# Substitutions in a Nanobody Directed at a PIN-like Domain-Containing Protein

The target is a PIN-like domain-containing protein from Gammaproteobacteria.

Target sequence: MEKETWCFIDFENLPSALEYAIGNNYARILVFLGSQQKINIDLTKLTKVEVIQIEGVGKNNLDFHLIYYLGKCQINAGNHVDFAVFSKDTGWDRLIKFIQKEGRTCQRITRTTGSLKKAVPKAKLVPKANLVPNANLPIDVQAILEKLNNMNKAQRPKRVDRLTNHLQSIIRSLETTKTANQIVDIFKQQGLISVDGDSKVTYTI

Starting nanobody, numbered sequentially rather than by an antibody scheme: QLQLVESGGGLVQAGGSMRLSCAASRNIIDMSMGWHRQAPGKQRELVAKILQNFPHAADSVKGRFTISRDNTKNTVYLQMNSLKVEDTAVYYCAAYDIGSGVPYWGQGTQVTVSS

In silico complex, binder last:
Amino acid sequence: MEKETWCFIDFENLPSALEYAIGNNYARILVFLGSQQKINIDLTKLTKVEVIQIEGVGKNNLDFHLIYYLGKCQINAGNHVDFAVFSKDTGWDRLIKFIQKEGRTCQRITRTTGSLKKAVPKAKLVPKANLVPNANLPIDVQAILEKLNNMNKAQRPKRVDRLTNHLQSIIRSLETTKTANQIVDIFKQQGLISVDGDSKVTYTI
Amino acid sequence: QLQLVESGGGLVQAGGSMRLSCAASRNIIDMSMGWHRQAPGKQRELVAKILQNFPHAADSVKGRFTISRDNTKNTVYLQMNSLKVEDTAVYYCAAYDIGSGVPYWGQGTQVTVSS
């Protein structure tokens, strides 16, 4: 039997994965949405895309429900089927190792670039609620923001001097004329962070 | 083995409303349920689907058609409002086992919208 891959997309965690997966050769694309998310895409023309909207709210609620459906698929999928989990959350890696011990090829994917393009309906994807559109940021600022978003949220700098030092480290690897202080000011101006009178940083991202 | 039986179709005037029902022969709680339609000379198209309590409708019927389910009765509904002549079709209930992805189909019910 020809090998095929089913992919499982945590849309809250990695929304760009849907556009990437549609442009690639996945046999099934299961998209998991939180209860307050919407997807503006004509699913009647994307027969390999299955949208599963998860009821309720709460910390890790989507992840817990995704694990449940992943287990159903593991029991029912033939031996020719490989799994791919689209999520930035490394918490998946221990579960994926258990699935691999059951003889299923399974991997976590975090990169959503370099896909073979078909006509992908980009304009139909609805942003997650409370996300700030990145299209209004300069390209170099977007690159810095992307590197900041790749770190563990618990490890994010909690004070402005620590954030500034971290941004200086990021800037060293990029071609930009902006200083770390200018980047902090842009993040504040765009509502991506706020800084209180005690120099404490609150992230909206 | 899953059997799906549609009911509620018939003749209705344009602008009117109609509700279709789909009775399943067993528990459907972990299935994706949907309604498809096939107009004369056209290919079958998905018009609405629901997993759990979260519905999705095709752009052509959004705002007019609402899919819902009652798991205690193993039944799926399609509420069709503001019906148009172009909604005339045979409507089919479908169930998709999330684990396997294999579809089950009902026999269909005719909906005819007169002007």

All structures and effects on binding described here come from computation, not from experiment.

## CDR3 and CDR2 near target R28, V49 and Y69

The first variant carries I98N in the binder's CDR3, where isoleucine rests against target I52 and Y69 and makes a backbone hydrogen bond to R28. Predicted affinity is lower, and the starting design is retained. The variant cannot be placed reliably on the target, but a polar amide is probably a poor replacement for a hydrocarbon side chain on this hydrophobic surface.

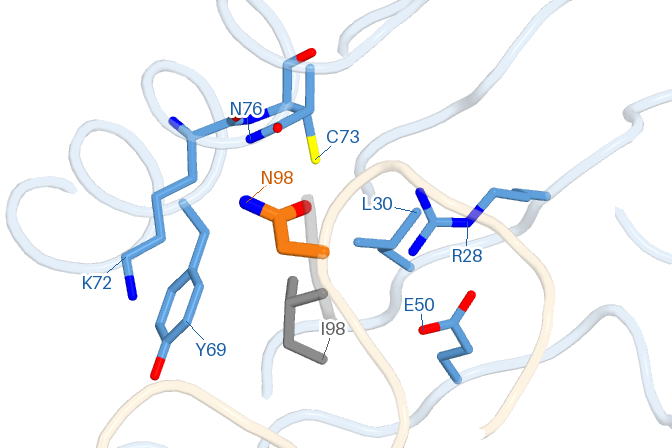
I98N laid onto the earlier pose, with the old side chain in gray, the new one in orange and target residues, including R28, E50 and Y69, in blue. These views use one predicted model apiece and draw its polar contacts as dashes; the text counts only contacts that most of the models share.

In CDR2, K49H replaces a lysine that only grazes target V49. This substitution also lowers predicted affinity and is set aside. No dependable binding geometry emerges, and the lysine's slight contact does not explain the loss.

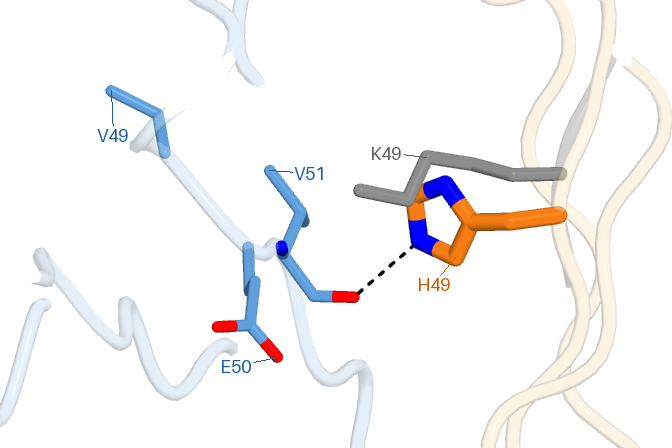
K49H beside target V49, E50 and V51.

Also in CDR2, L51Y exchanges a leucine in marginal contact with target V51 for tyrosine. Predicted affinity is higher, making this the best design so far. The tyrosine packs against target I52 and Y69 and hydrogen-bonds to Y69, while the nanobody shifts and its A58 meets target T44. The larger ring appears to reach a surface that leucine leaves unused.

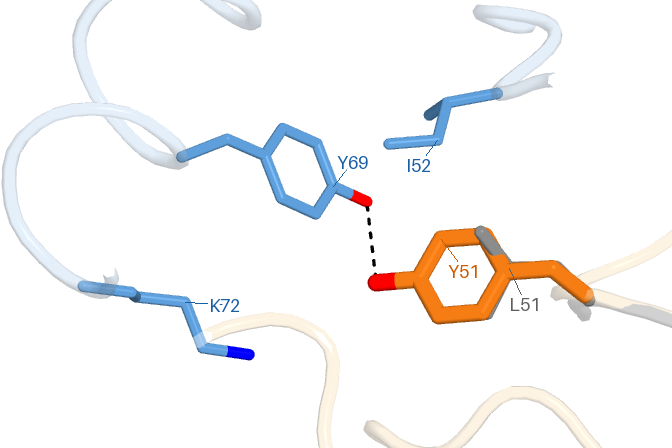
L51Y with target I52, Y69 and K72, the old binder superimposed on the new pose.

With Y51 in place, G101Y adds a ring to a CDR3 glycine that brushes target R28. The result is a far lower predicted affinity, so glycine stays. The variant's placement is uncertain; the loop may lack room for a ring, or may need a backbone conformation that glycine adopts most easily.

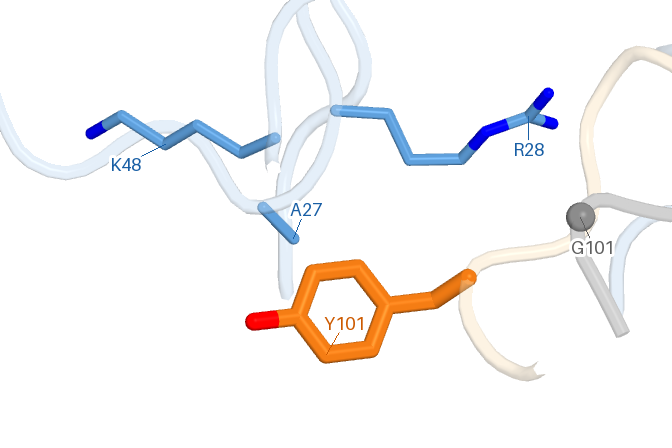
G101Y laid onto the earlier pose, near target A27, R28 and K48.

Y51F removes the hydroxyl from the binder tyrosine that lies against target I52 and Y69 and hydrogen-bonds to the latter. Predicted affinity is about the same, and tyrosine is kept. Phenylalanine preserves the packing, and binder K49 gains contact with target L43. The ring thus seems to matter more than the hydrogen bond.

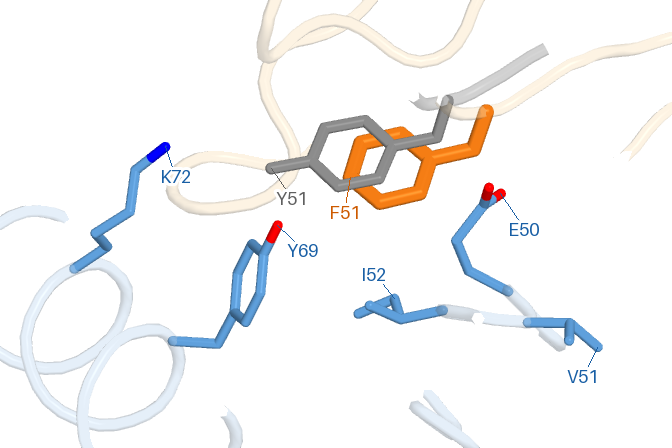
Y51F among target E50, V51, I52, Y69 and K72.

K49N shortens the CDR2 lysine, which in the best design so far hydrogen-bonds to the backbone of target V49. Predicted affinity is much lower, and the substitution is dropped. There is no trustworthy model of the new contacts, although the losses with both histidine and asparagine suggest that lysine's reach, its positive charge or both are important.

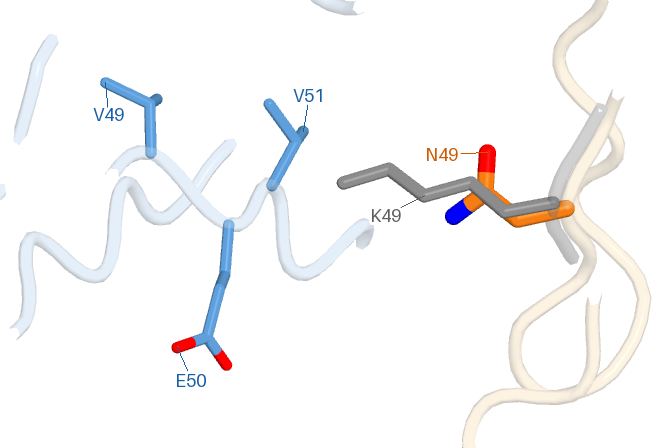
K49N beside target V49, E50 and V51.

G101W places tryptophan at the CDR3 glycine that lightly touches target R28. The variant has far lower predicted affinity and is not carried forward. As with tyrosine, the binding geometry is unresolved, consistent with a position that cannot accommodate bulk or depends on glycine's flexibility.

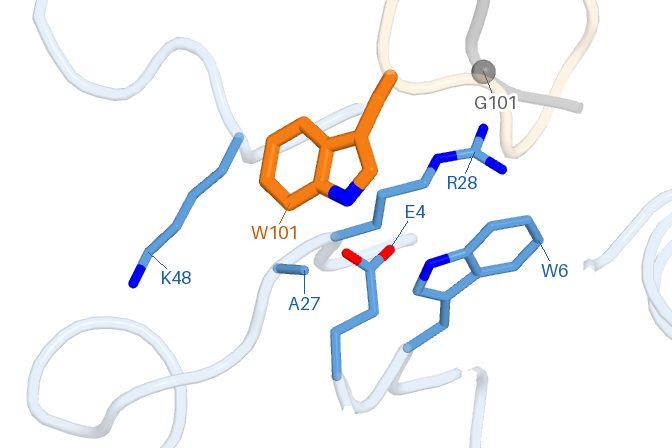
G101W laid onto the earlier pose, with target E4, W6, A27, R28 and K48.

## CDR2 beside target E55

N53F puts phenylalanine in place of a binder asparagine that hydrogen-bonds to target E55. Predicted affinity hardly moves, so N53 remains. The ring lies against target Q189, and binder K49 gains a salt bridge with target E50. These contacts may roughly offset the lost hydrogen bond.

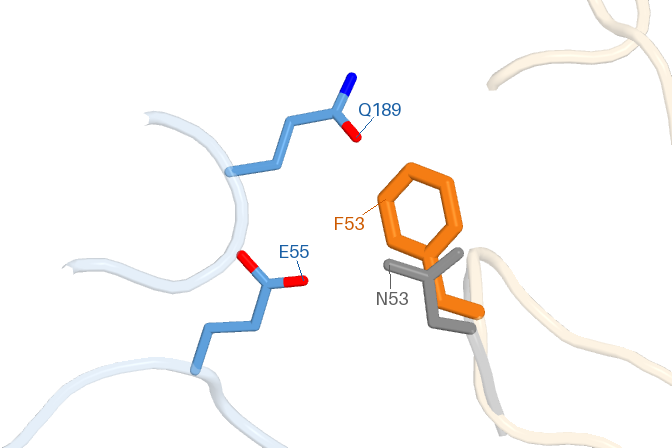
N53F with target E55 and Q189, the old binder superimposed on the new pose.

## CDR3 and the target helix from Y69 to N76

D97R reverses the charge of a CDR3 aspartate that makes only glancing contact with target R28 and N76. Predicted affinity is far lower, and aspartate is retained. The new contacts cannot be established, though a long, positive side chain could be unfavorable near target R28.

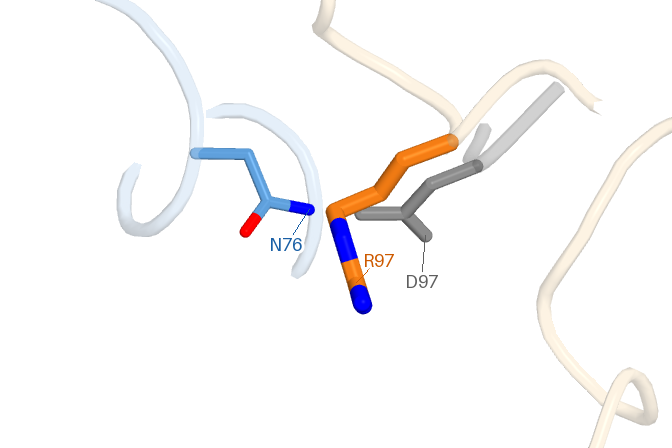
D97R next to target N76.

D97T gives the same position, at the fringe of target R28 and N76, a small neutral side chain. Again predicted affinity is much lower, and D97 stays. This variant also lacks a reliable pose. Since neither added bulk nor repulsion accounts for both losses, the carboxylate itself probably matters, perhaps by complementing target R28 or supporting the loop's shape.

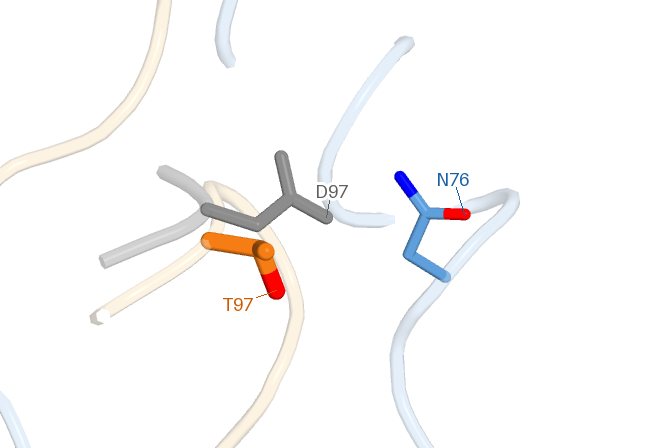
D97T next to target N76.

G99F introduces a ring at a CDR3 glycine that skims target W6, R28, K72, C73 and N76. Predicted affinity is far higher, and the best design so far now carries both L51Y and G99F. Phenylalanine settles against Y69, K72, C73 and N76 of the target helix. It likely fills space that glycine leaves empty, burying nonpolar surface. Binder K49 also gains a salt bridge with target E50.

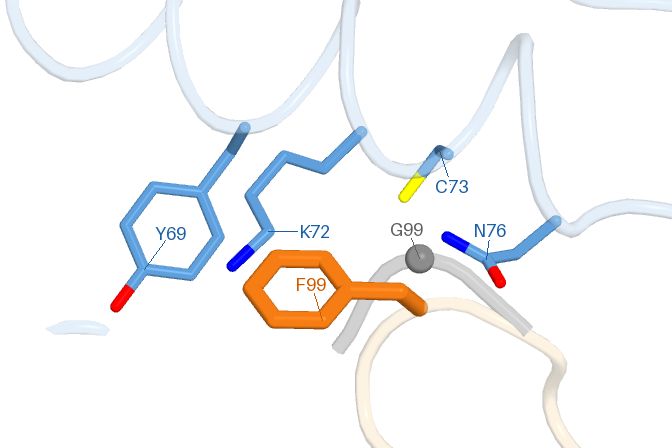
G99F with target Y69, K72, C73 and N76.

## CDR1 and the loops near target E50 to Q53

In CDR1, M31Y replaces a methionine that has no persistent contact with the target. Predicted affinity is essentially unchanged, and methionine is kept. The tyrosine likewise finds no stable partner, which probably explains the tolerance, although binder Q52 gains a hydrogen bond to the backbone of target Q53.

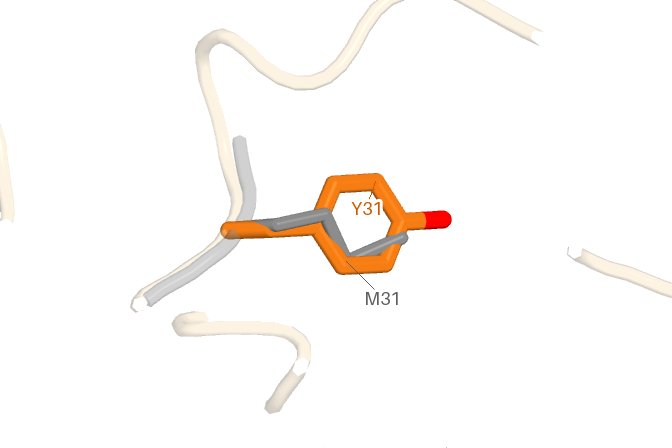
M31Y, with no target residue close enough to be drawn.

F54L trades the CDR2 phenylalanine resting on target Q53 for leucine. The two designs are similar in predicted affinity, so F54 remains. The pose shifts, leucine packs against the same residue, and binder Q52 again hydrogen-bonds to the target Q53 backbone. This contact apparently does not require an aromatic ring.

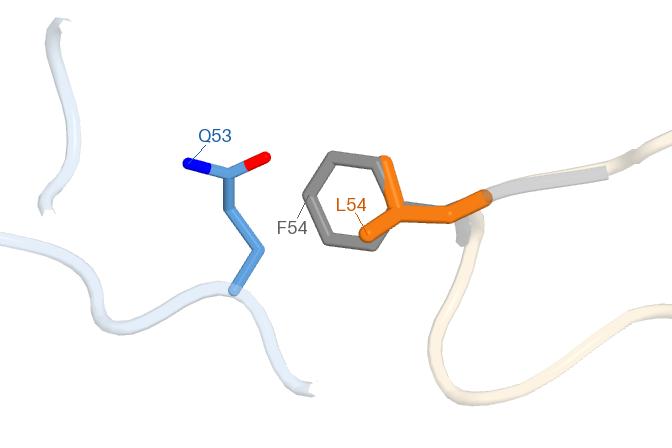
F54L with target Q53, the old binder superimposed on the new pose.

Y51P substitutes proline for the CDR2 tyrosine that contacts target I52 and Y69 and hydrogen-bonds to Y69. A far lower predicted affinity follows, and tyrosine stays. In the shifted complex, proline lies against target V51 instead, and binder I98 loses its packing with target E50. Removal of the aromatic ring is the likely cause, possibly compounded by proline's constraint on the backbone.

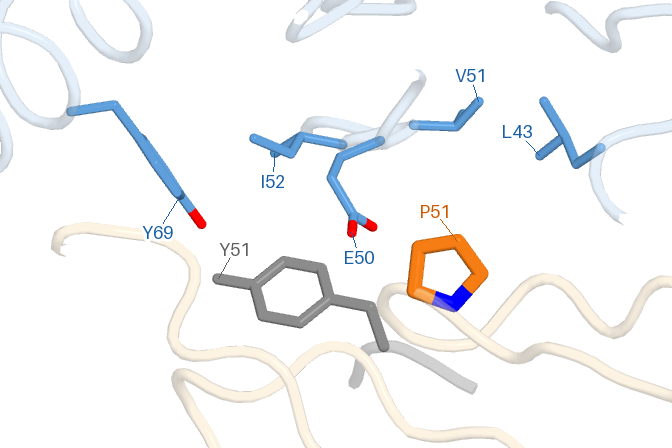
Y51P among target L43, E50, V51, I52 and Y69.

Y96I changes a CDR3 tyrosine with no sustained target contact to isoleucine. Predicted affinity is higher, and the substitution is adopted. Isoleucine only just reaches target R28 and E50, too little contact to explain the gain; the smaller side chain may help the loop sit more favorably.

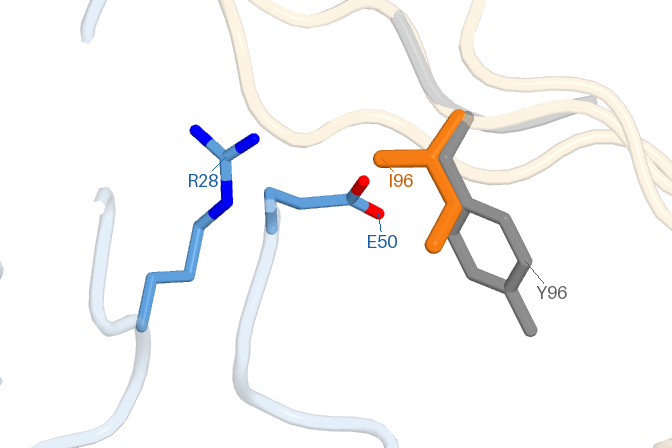
Y96I near target R28 and E50.

## The interface as a whole

The best design overall combines L51Y, Y96I and G99F. Its predicted affinity is far higher than that of the starting design, and its interface is modelled with confidence.

Final sequence: QLQLVESGGGLVQAGGSMRLSCAASRNIIDMSMGWHRQAPGKQRELVAKIYQNFPHAADSVKGRFTISRDNTKNTVYLQMNSLKVEDTAVYYCAAIDIFSGVPYWGQGTQVTVSS

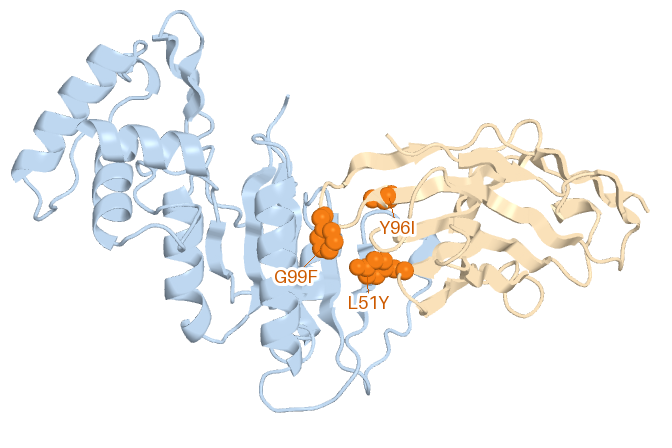
The final complex, with the target in pale blue, the binder in pale orange and the side chains that differ from the start as orange spheres.

The predictions favor a binder that covers the surface around target Y69 with hydrophobic side chains: tyrosine or phenylalanine at binder position 51, isoleucine at 98, and phenylalanine at 99 along the helix. Beside this cluster they favor binder K49, which engages the backbone of target V49 and pairs with E50, together with I96, D97 and G101 in CDR3, despite the sparse contacts of those three. Binder positions 31, 53 and 54 tolerate the replacements examined. Other contacts, such as the salt bridge from binder D30 to target K72, remain untested.

On the same computed evidence, a binder should avoid proline at 51, a polar residue such as asparagine at 98, large rings at 101, and giving up the lysine at 49 or the aspartate at 97.